# Designing a minibinder against a divalent cation tolerance protein

The target was the divalent cation tolerance protein from Dokdonia.

Target sequence: MMLLNVVAHSAAQAREITIYLLENKFVAQASIGEKELYELNSDHELQGSKQYVIKGISKALLFDTINKKLRKKYQKRMPTLFAEPLIYMDFEQNKEFLERIVKV

Starting binder: SAARRERRRERGLFAEYLADQVAVKYLKGIVPKASVDEILALVRRARDTGSEAEAERLEREVKALNRRLMAQ

Predicted complex (target, then binder):
Amino acid sequence: MMLLNVVAHSAAQAREITIYLLENKFVAQASIGEKELYELNSDHELQGSKQYVIKGISKALLFDTINKKLRKKYQKRMPTLFAEPLIYMDFEQNKEFLERIVKV
Amino acid sequence: SAARRERRRERGLFAEYLADQVAVKYLKGIVPKASVDEILALVRRARDTGSEAEAERLEREVKALNRRLMAQ
């Protein structure tokens, strides 16, 4: 199992991607988080911006498929996409989530 | 029977789970993508066969391959 992370360019893109992932059963469930991204500019001034992060529980087997599908759909507007491995999960929840996600 | 179909469905889900564990190791850089392709091919063959005996044999191969790759 993996925790899929999608960093969208906007709240609207985040909602669109979340609907897409859920409708295709690429994730068992997903959340949209709003975070502040901070960095120093060339003048050493703190710059903040909004970041919209989708986190979805999925199958590691699906990462390459999701990557290709999102790349094709968004092209130049491709969000940041990465995954975190889920090392352990409750065994009943694991079975439930596997059933809610598309068969590979 | 409904009970028999449910047991076969559950075995298929478990076999896919074992392949998914190998895919986690691939994402971590521990095993090559070819190992994922190999175990997933076995899972798909076990799912697609009409023979219960062949499905059970292939599922045993999935378990053996998972055990070998998870030891890496």
């Amino acid at each position: 199992m993996m925790l899929l992370n999608v960093v969208a360019h906007s709240a609207a893109q985040a909602r669109e991607i979340t609907i897409y992932l859920l409708e295709n059963k690429f994730v068992a469930q997903a959340s949209i988080g709003e975070k502040e991204l901070y960095e120093l500019n060339s003048d050493h001034e703190l710059q903040g911006s909004k970041q919209y992060v989708i986190k979805g529980i999925s199958k590691a087997l699906l990462f390459d498929t999701i990557n290709k599908k999102l790349r094709k759909k968004y092209q130049k507007r491709m969000p940041t996409l990465f995954a975190e491995p889920l090392i352990y999960m409750d065994f009943e929840q694991n079975k439930e989530f596997l059933e809610r996600i598309v068969k590979v | 029977s409904a009970a028999r179909r449910e047991r076969r469905r559950e075995r298929g889900l478990f076999a896919e789970y074992l392949a998914d564990q190998v895919a986690v190791k691939y994402l971590k850089g521990i095993v090559p993508k070819a190992s994922v392709d190999e175990i997933l091919a076995l899972v798909r063959r076990a799912r697609d066969t009409g023979s219960e005996a062949e499905a059970e044999r292939l599922e045993r191969e999935v378990k053996a391959l998972n055990r070998r790759l998870m030891a890496q």

Every structure and binding outcome here was predicted by computation, and none was measured.

## Helix 1 and the target helix around E99

The first trial swapped R9Y in the binder's helix 1 and brought a gain in predicted affinity over the start. Arginine had formed a salt bridge with target E99, which tyrosine only grazed, while binder R47 newly packed against target K103 despite their like charges. These contacts did not clearly explain the gain. R9Y entered the working design.

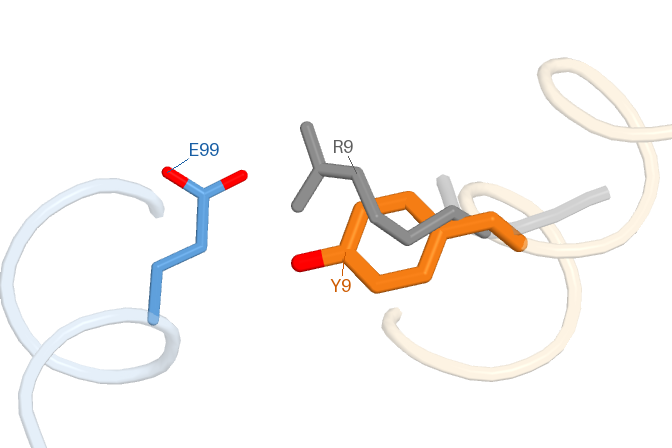
R9Y beside target E99, with the old side chain gray, the new one orange and target residues blue. Each close-up shows one of several predicted models, with close polar atoms joined by dashes; the text follows the consensus of the predictions, so the two can differ.

Trial 2 combined Y9R, E16F, Y26R and A64R, and the predicted verdict was strongly detrimental. No reliable binding pose emerged. Phenylalanine could not reproduce binder E16's salt bridge with target K59 or its hydrogen bond to the backbone of target V104, a plausible cost, though no swap was isolated. All were dropped.

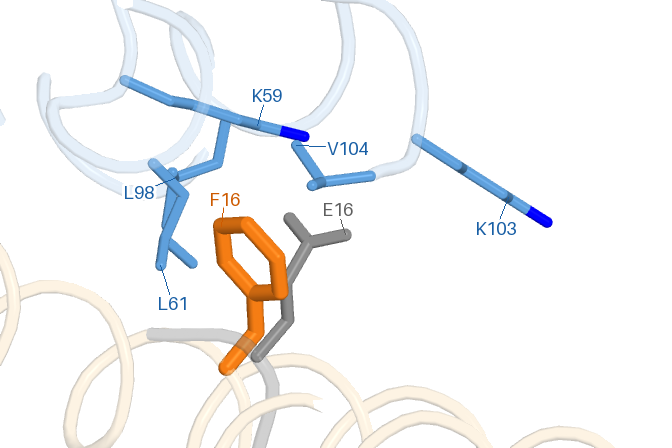
E16F with target K59, L61, L98, K103 and V104.

In trial 3, Y17E greatly weakened predicted affinity and was discarded. The tyrosine had rested against target N94 and L98, and the glutamate variant could not be placed with confidence. Losing a broad ring over the leucine may have mattered in this design.

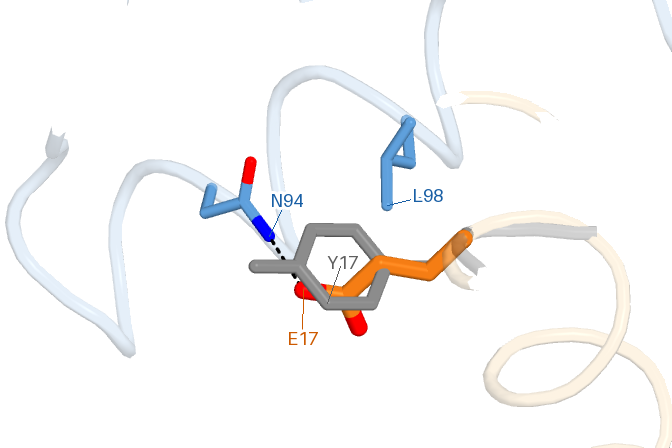
Y17E with target N94 and L98.

## The interface's surroundings

With G50E, in trial 4, the binder was expected to bind much more tightly. Neither side chain at this loop position held a steady contact with the target. Elsewhere, binder V24 gained packing on target A60, and binder L40 lost it on target L61. Replacing a flexible glycine might have steadied the fold, but the contacts left the gain unexplained. G50E joined the working design.

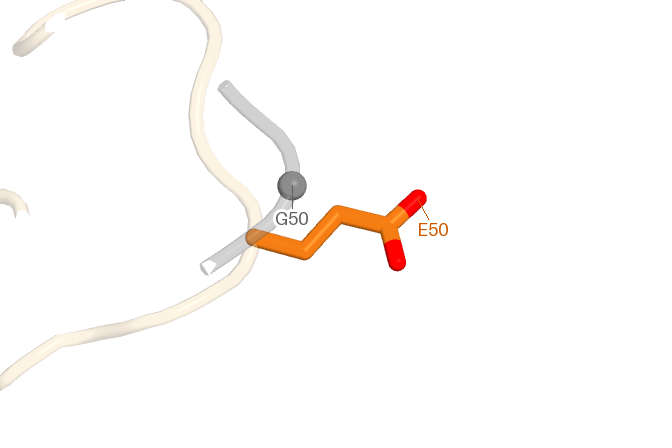
G50E, with no target residue near enough to draw.

Compared with the working design, the S35A binder of trial 5 lost predicted affinity. This helix 2 position made no lasting target contact before or after, so the interface offered no explanation. Serine stayed.

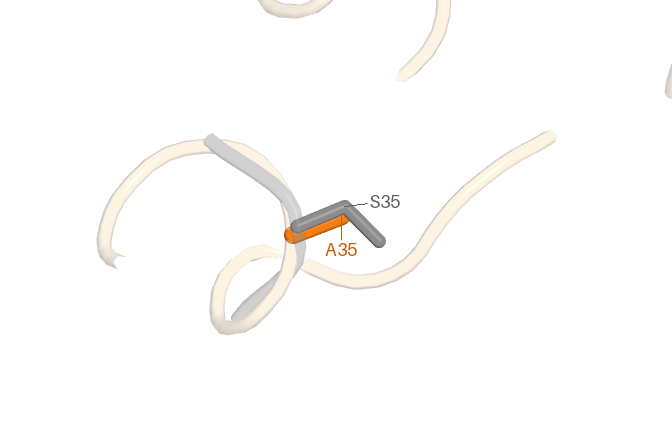
S35A, with no target residue within drawing range.

## Contacts around target M1, A60 and L98

Trial 6 joined E6R, D20S, L27F and L40F, a set predicted to be highly detrimental. The complex had no trustworthy pose. Binder D20 had hydrogen-bonded to the backbone of target M1, A60 and L61, a network that a shorter, neutral serine would struggle to keep. Binder L27 had packed on target A60 and F63, and L40 on target V104, so crowding by the new rings was also possible. None was kept.

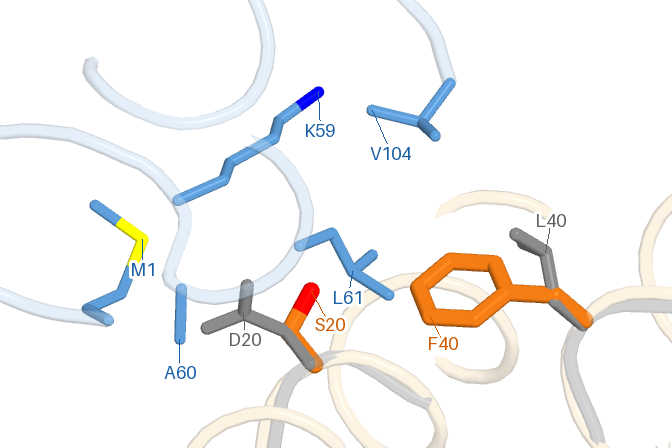
D20S and L40F laid onto the earlier pose, with target M1, K59, A60, L61 and V104.

Trial 7 repeated Y17E, now alongside G50E, and it again weakened predicted affinity sharply. Tyrosine had packed on target M1 and L98. Glutamate kept L98 and hydrogen-bonded to target N94 but let go of M1, while binder V24 left target A60. Here the new bond apparently did not repay the lost packing, and tyrosine remained.

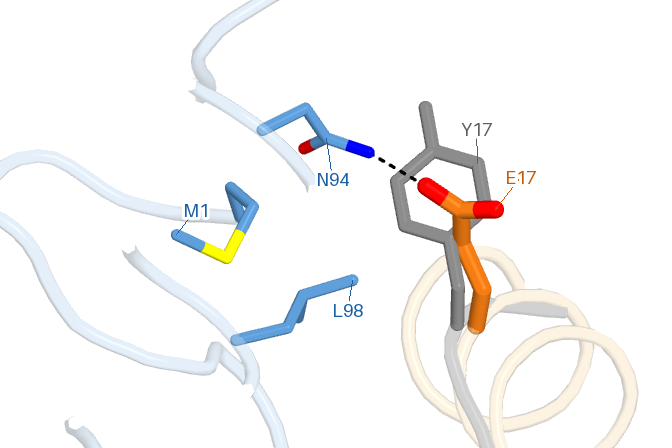
Y17E with target M1, N94 and L98.

With E16M, Y17G, L27K and K33Y, the trial 8 binder was expected to bind far less tightly. Its placement was uncertain. The swaps removed the charge facing target K59, stripped the ring from target M1 and L98, and put a charge beside nonpolar target A60 and F63. Any of these could have hurt, and the set was dropped.

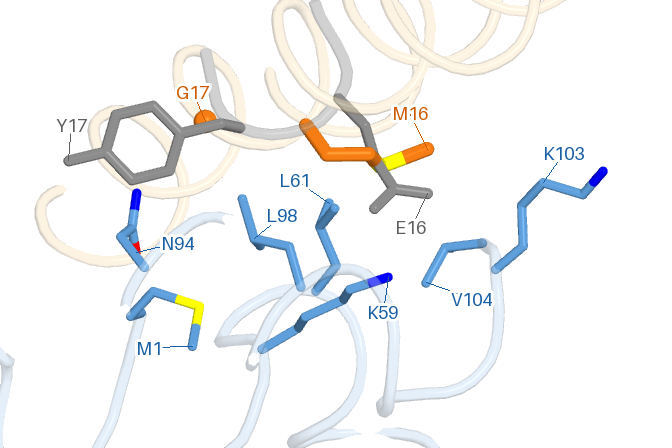
E16M and Y17G laid onto the earlier pose, with target residues including M1, K59, L98 and V104.

Against the working design, K33N in trial 9 showed a large loss of predicted affinity. No dependable pose was found. This helix 2 lysine had only brushed target D64, so losing its attraction to that acid was at most a partial explanation. Lysine was retained.

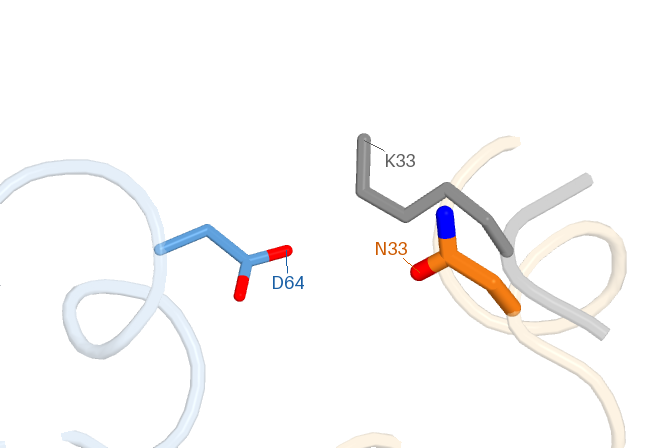
K33N beside target D64.

## The target strand at A83 to P85 and the interface rim

Trial 10 combined A15L, Y17E, L27M and K28M, and the predicted verdict was beneficial. Binder L27 had packed on target A60 and F63, whereas methionine reached target M2, A60, A83, E84 and P85. Binder K28 had lacked a steady partner, but M28 lay against target P85 and I87. Long, flexible, nonpolar side chains plausibly suited this largely hydrophobic patch.

Binder L15 made no steady target contact. E17 again hydrogen-bonded to target N94 and packed on L98, but this time binder V24 took over target M1. The new packing may have offset a swap that had been costly alone, though no single swap could be credited. All four entered the working design.

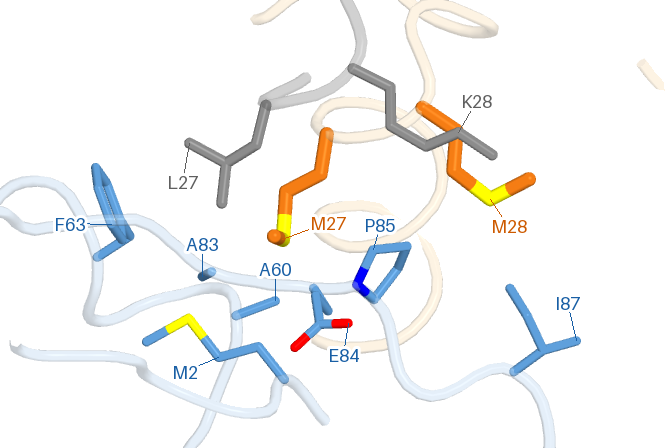
L27M and K28M with target M2, A60, F63, A83, E84, P85 and I87.

In trial 11, Y26R left predicted affinity about as it was. The helix 1 tyrosine had no steady partner, and arginine formed a salt bridge with target D64. Exposed ion pairs often gain little because water competes for both charges, which may have applied here. The swap was not adopted.

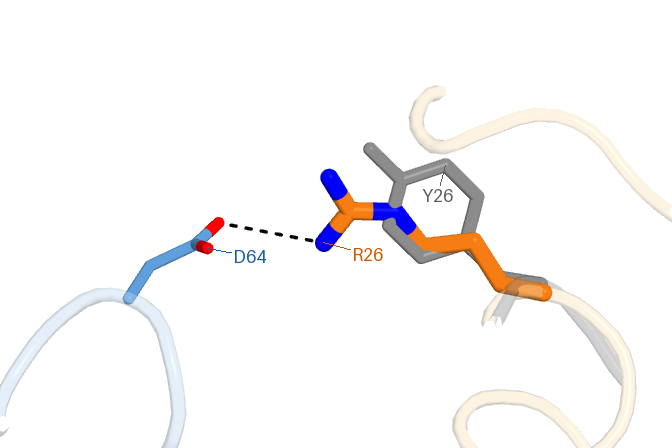
Y26R beside target D64.

With L13Y, in trial 12, the binder was expected to bind less tightly. Leucine had nestled against target K95, L98 and E99 from helix 1, and tyrosine kept only the latter two. The compact aliphatic chain probably fitted this helical surface better than a rigid ring, so it stayed.

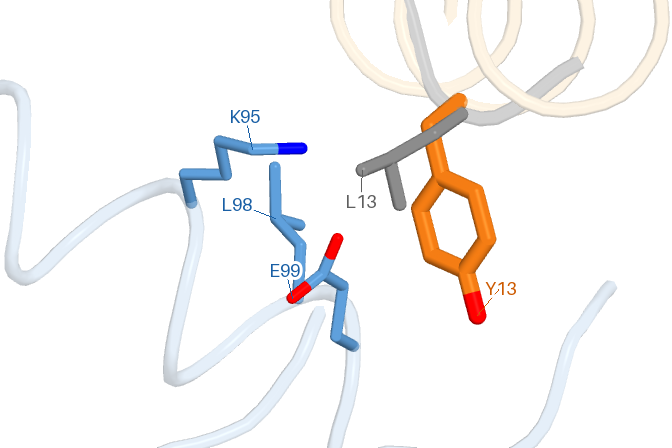
L13Y with target K95, L98 and E99.

Relative to the working design, A2P in trial 13 showed essentially no change in predicted affinity. Neither residue engaged the target from the start of helix 1, where proline is usually tolerated. Binder L40 regained target L61 without evident benefit, and alanine remained.

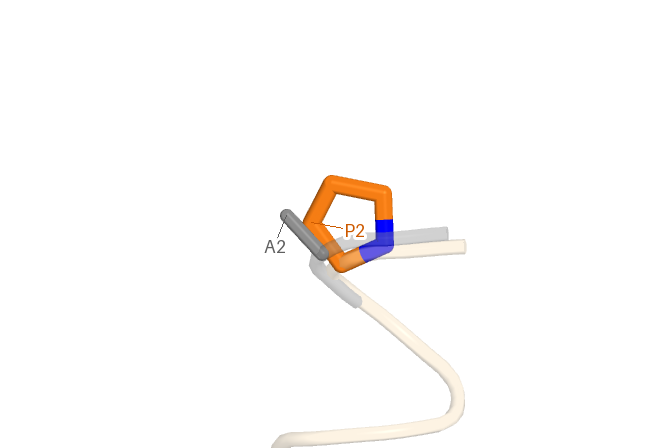
A2P, with no target residue close enough to show.

## The central face of helix 1

Trial 14 brought together L13N, E17I, A19L and K33A, which were predicted to be very detrimental. Binder N13 hydrogen-bonded to target E99 but gave up leucine's packing on target K95 and L98. Binder I17 kept target L98 without the bond to N94, and A33 lost the faint touch on target D64. Binder L19 packed more fully on target L61, but the losses seemingly outweighed this, and the set was discarded.

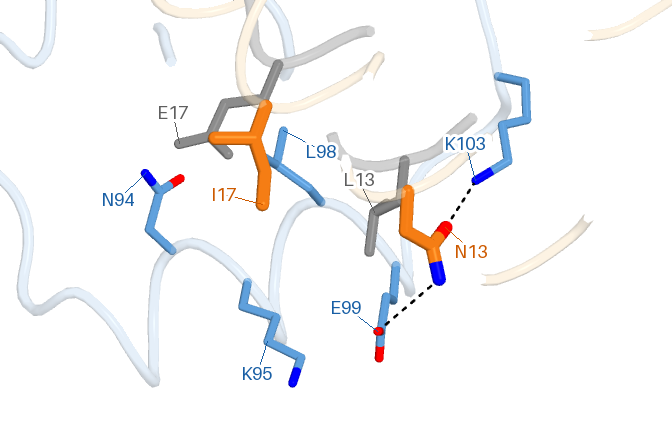
L13N and E17I with target N94, K95, L98, E99 and K103.

In trial 15, L13F, A19V, D20S and K33I together weakened predicted affinity severely. The variant could not be positioned reliably. As in trial 6, binder D20's backbone-binding carboxylate was gone, but positions 13 and 33 had also been sensitive to single swaps, so the cause stayed open. None was carried forward.

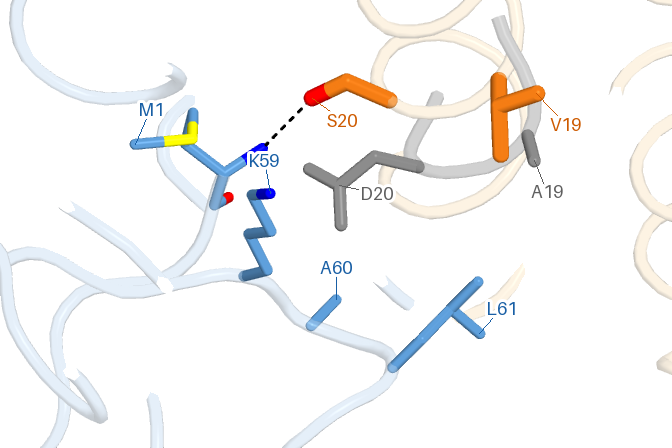
D20S and A19V with target M1, K59, A60 and L61.

With M28Y, in trial 16, the binder was expected to bind much less tightly. Methionine had covered target P85 and I87, while tyrosine reached only P85, and binder V24 lost target M1. The stiffer ring probably followed this surface less well. Methionine stayed.

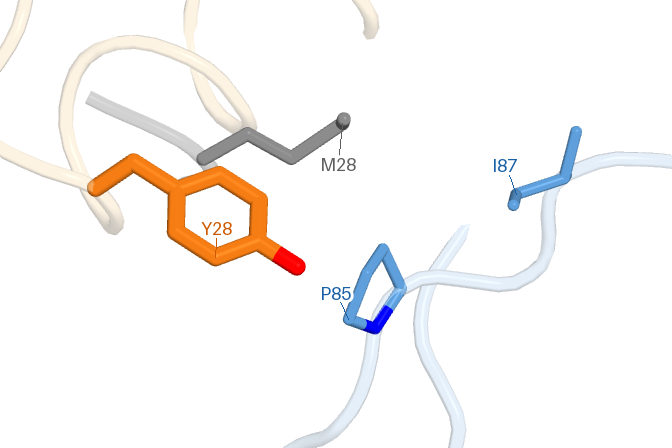
M28Y with target P85 and I87.

Compared with the working design, trial 17's Y9T, E17Y, A23R and V24Y showed a steep loss of predicted affinity. No convincing pose remained. Binder Y9 and E17 had by then been hydrogen-bonding to target E99 and N94, respectively. Binder A23 had sat against target A60 and L61, and V24 against target M1, so larger residues may have crowded the interface. The swaps, untested separately on this design, were dropped.

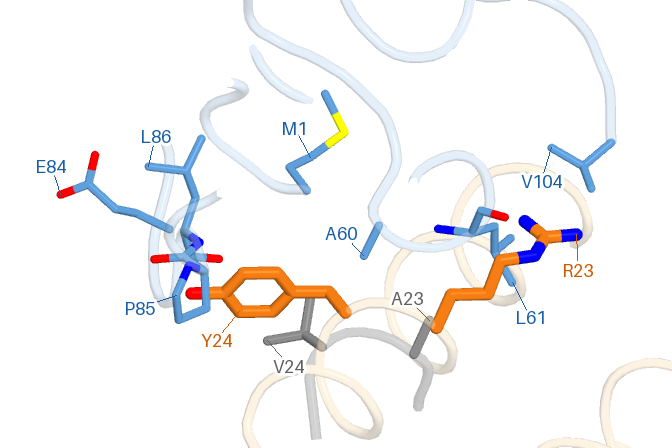
V24Y and A23R laid onto the earlier pose, with target residues including M1, A60, L61 and P85.

Trial 18 swapped A23E, and the predicted verdict was strongly detrimental. Glutamate still packed on target A60 and L61, but binder L13 lost target L98 and binder M27 lost target M2. A larger, charged group at this nonpolar spot likely shifted the helix. Alanine was kept.

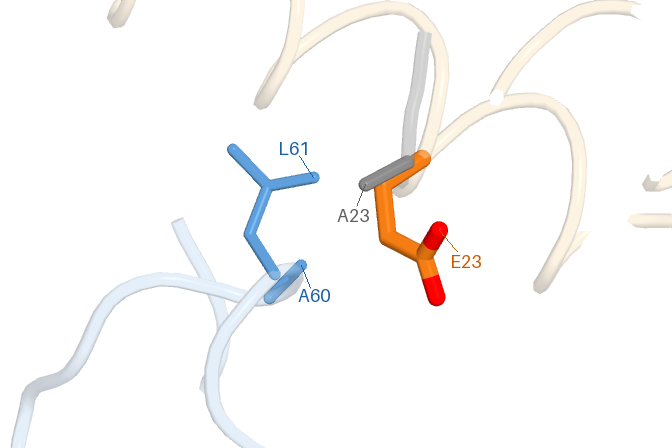
A23E with target A60 and L61.

## The whole interface

The best design came from trial 10 and carried R9Y, A15L, Y17E, L27M, K28M and G50E. Its predicted binding was far better than the start's, with a confidently modelled interface.

Final binder: SAARRERRYERGLFLEELADQVAVKYMMGIVPKASVDEILALVRRARDTESEAEAERLEREVKALNRRLMAQ

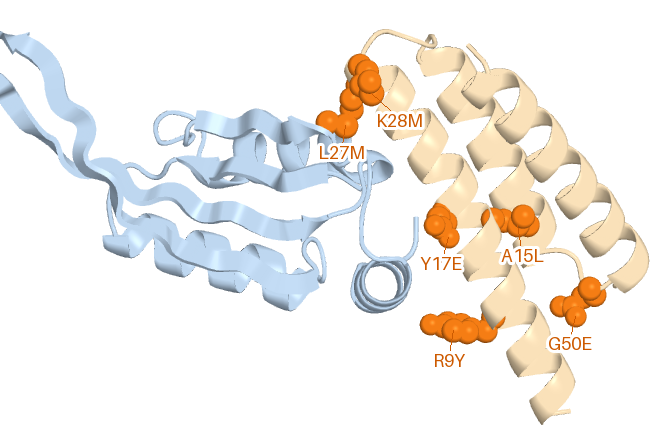
The final complex, with the target pale blue, the binder pale orange and side chains that differ from the start as orange spheres.

The predictions favored a helix 1 face with fitted nonpolar side chains: leucine at 13 against target K95, L98 and E99, small alanine at 23 against target A60 and L61, and flexible methionines at 27 and 28 over the target's A83 to I87 stretch. Binder V24 covered target M1, and helix 2 added L40 and R44 at target V104.

Favored designs also kept acids at binder 16, facing target K59 and V104, and at 20, facing the backbone of target M1, A60 and L61, though neither was swapped alone. Tyrosine at 9, lysine at 33, serine at 35 and glutamate at 50 were preferred for less clear reasons.

The predictions argued against tyrosine at binder 13 or 28, bulk or charge at 23, and glutamate at 17 without accompanying changes. Overall, they favored preserving close packing over adding a salt bridge at the rim.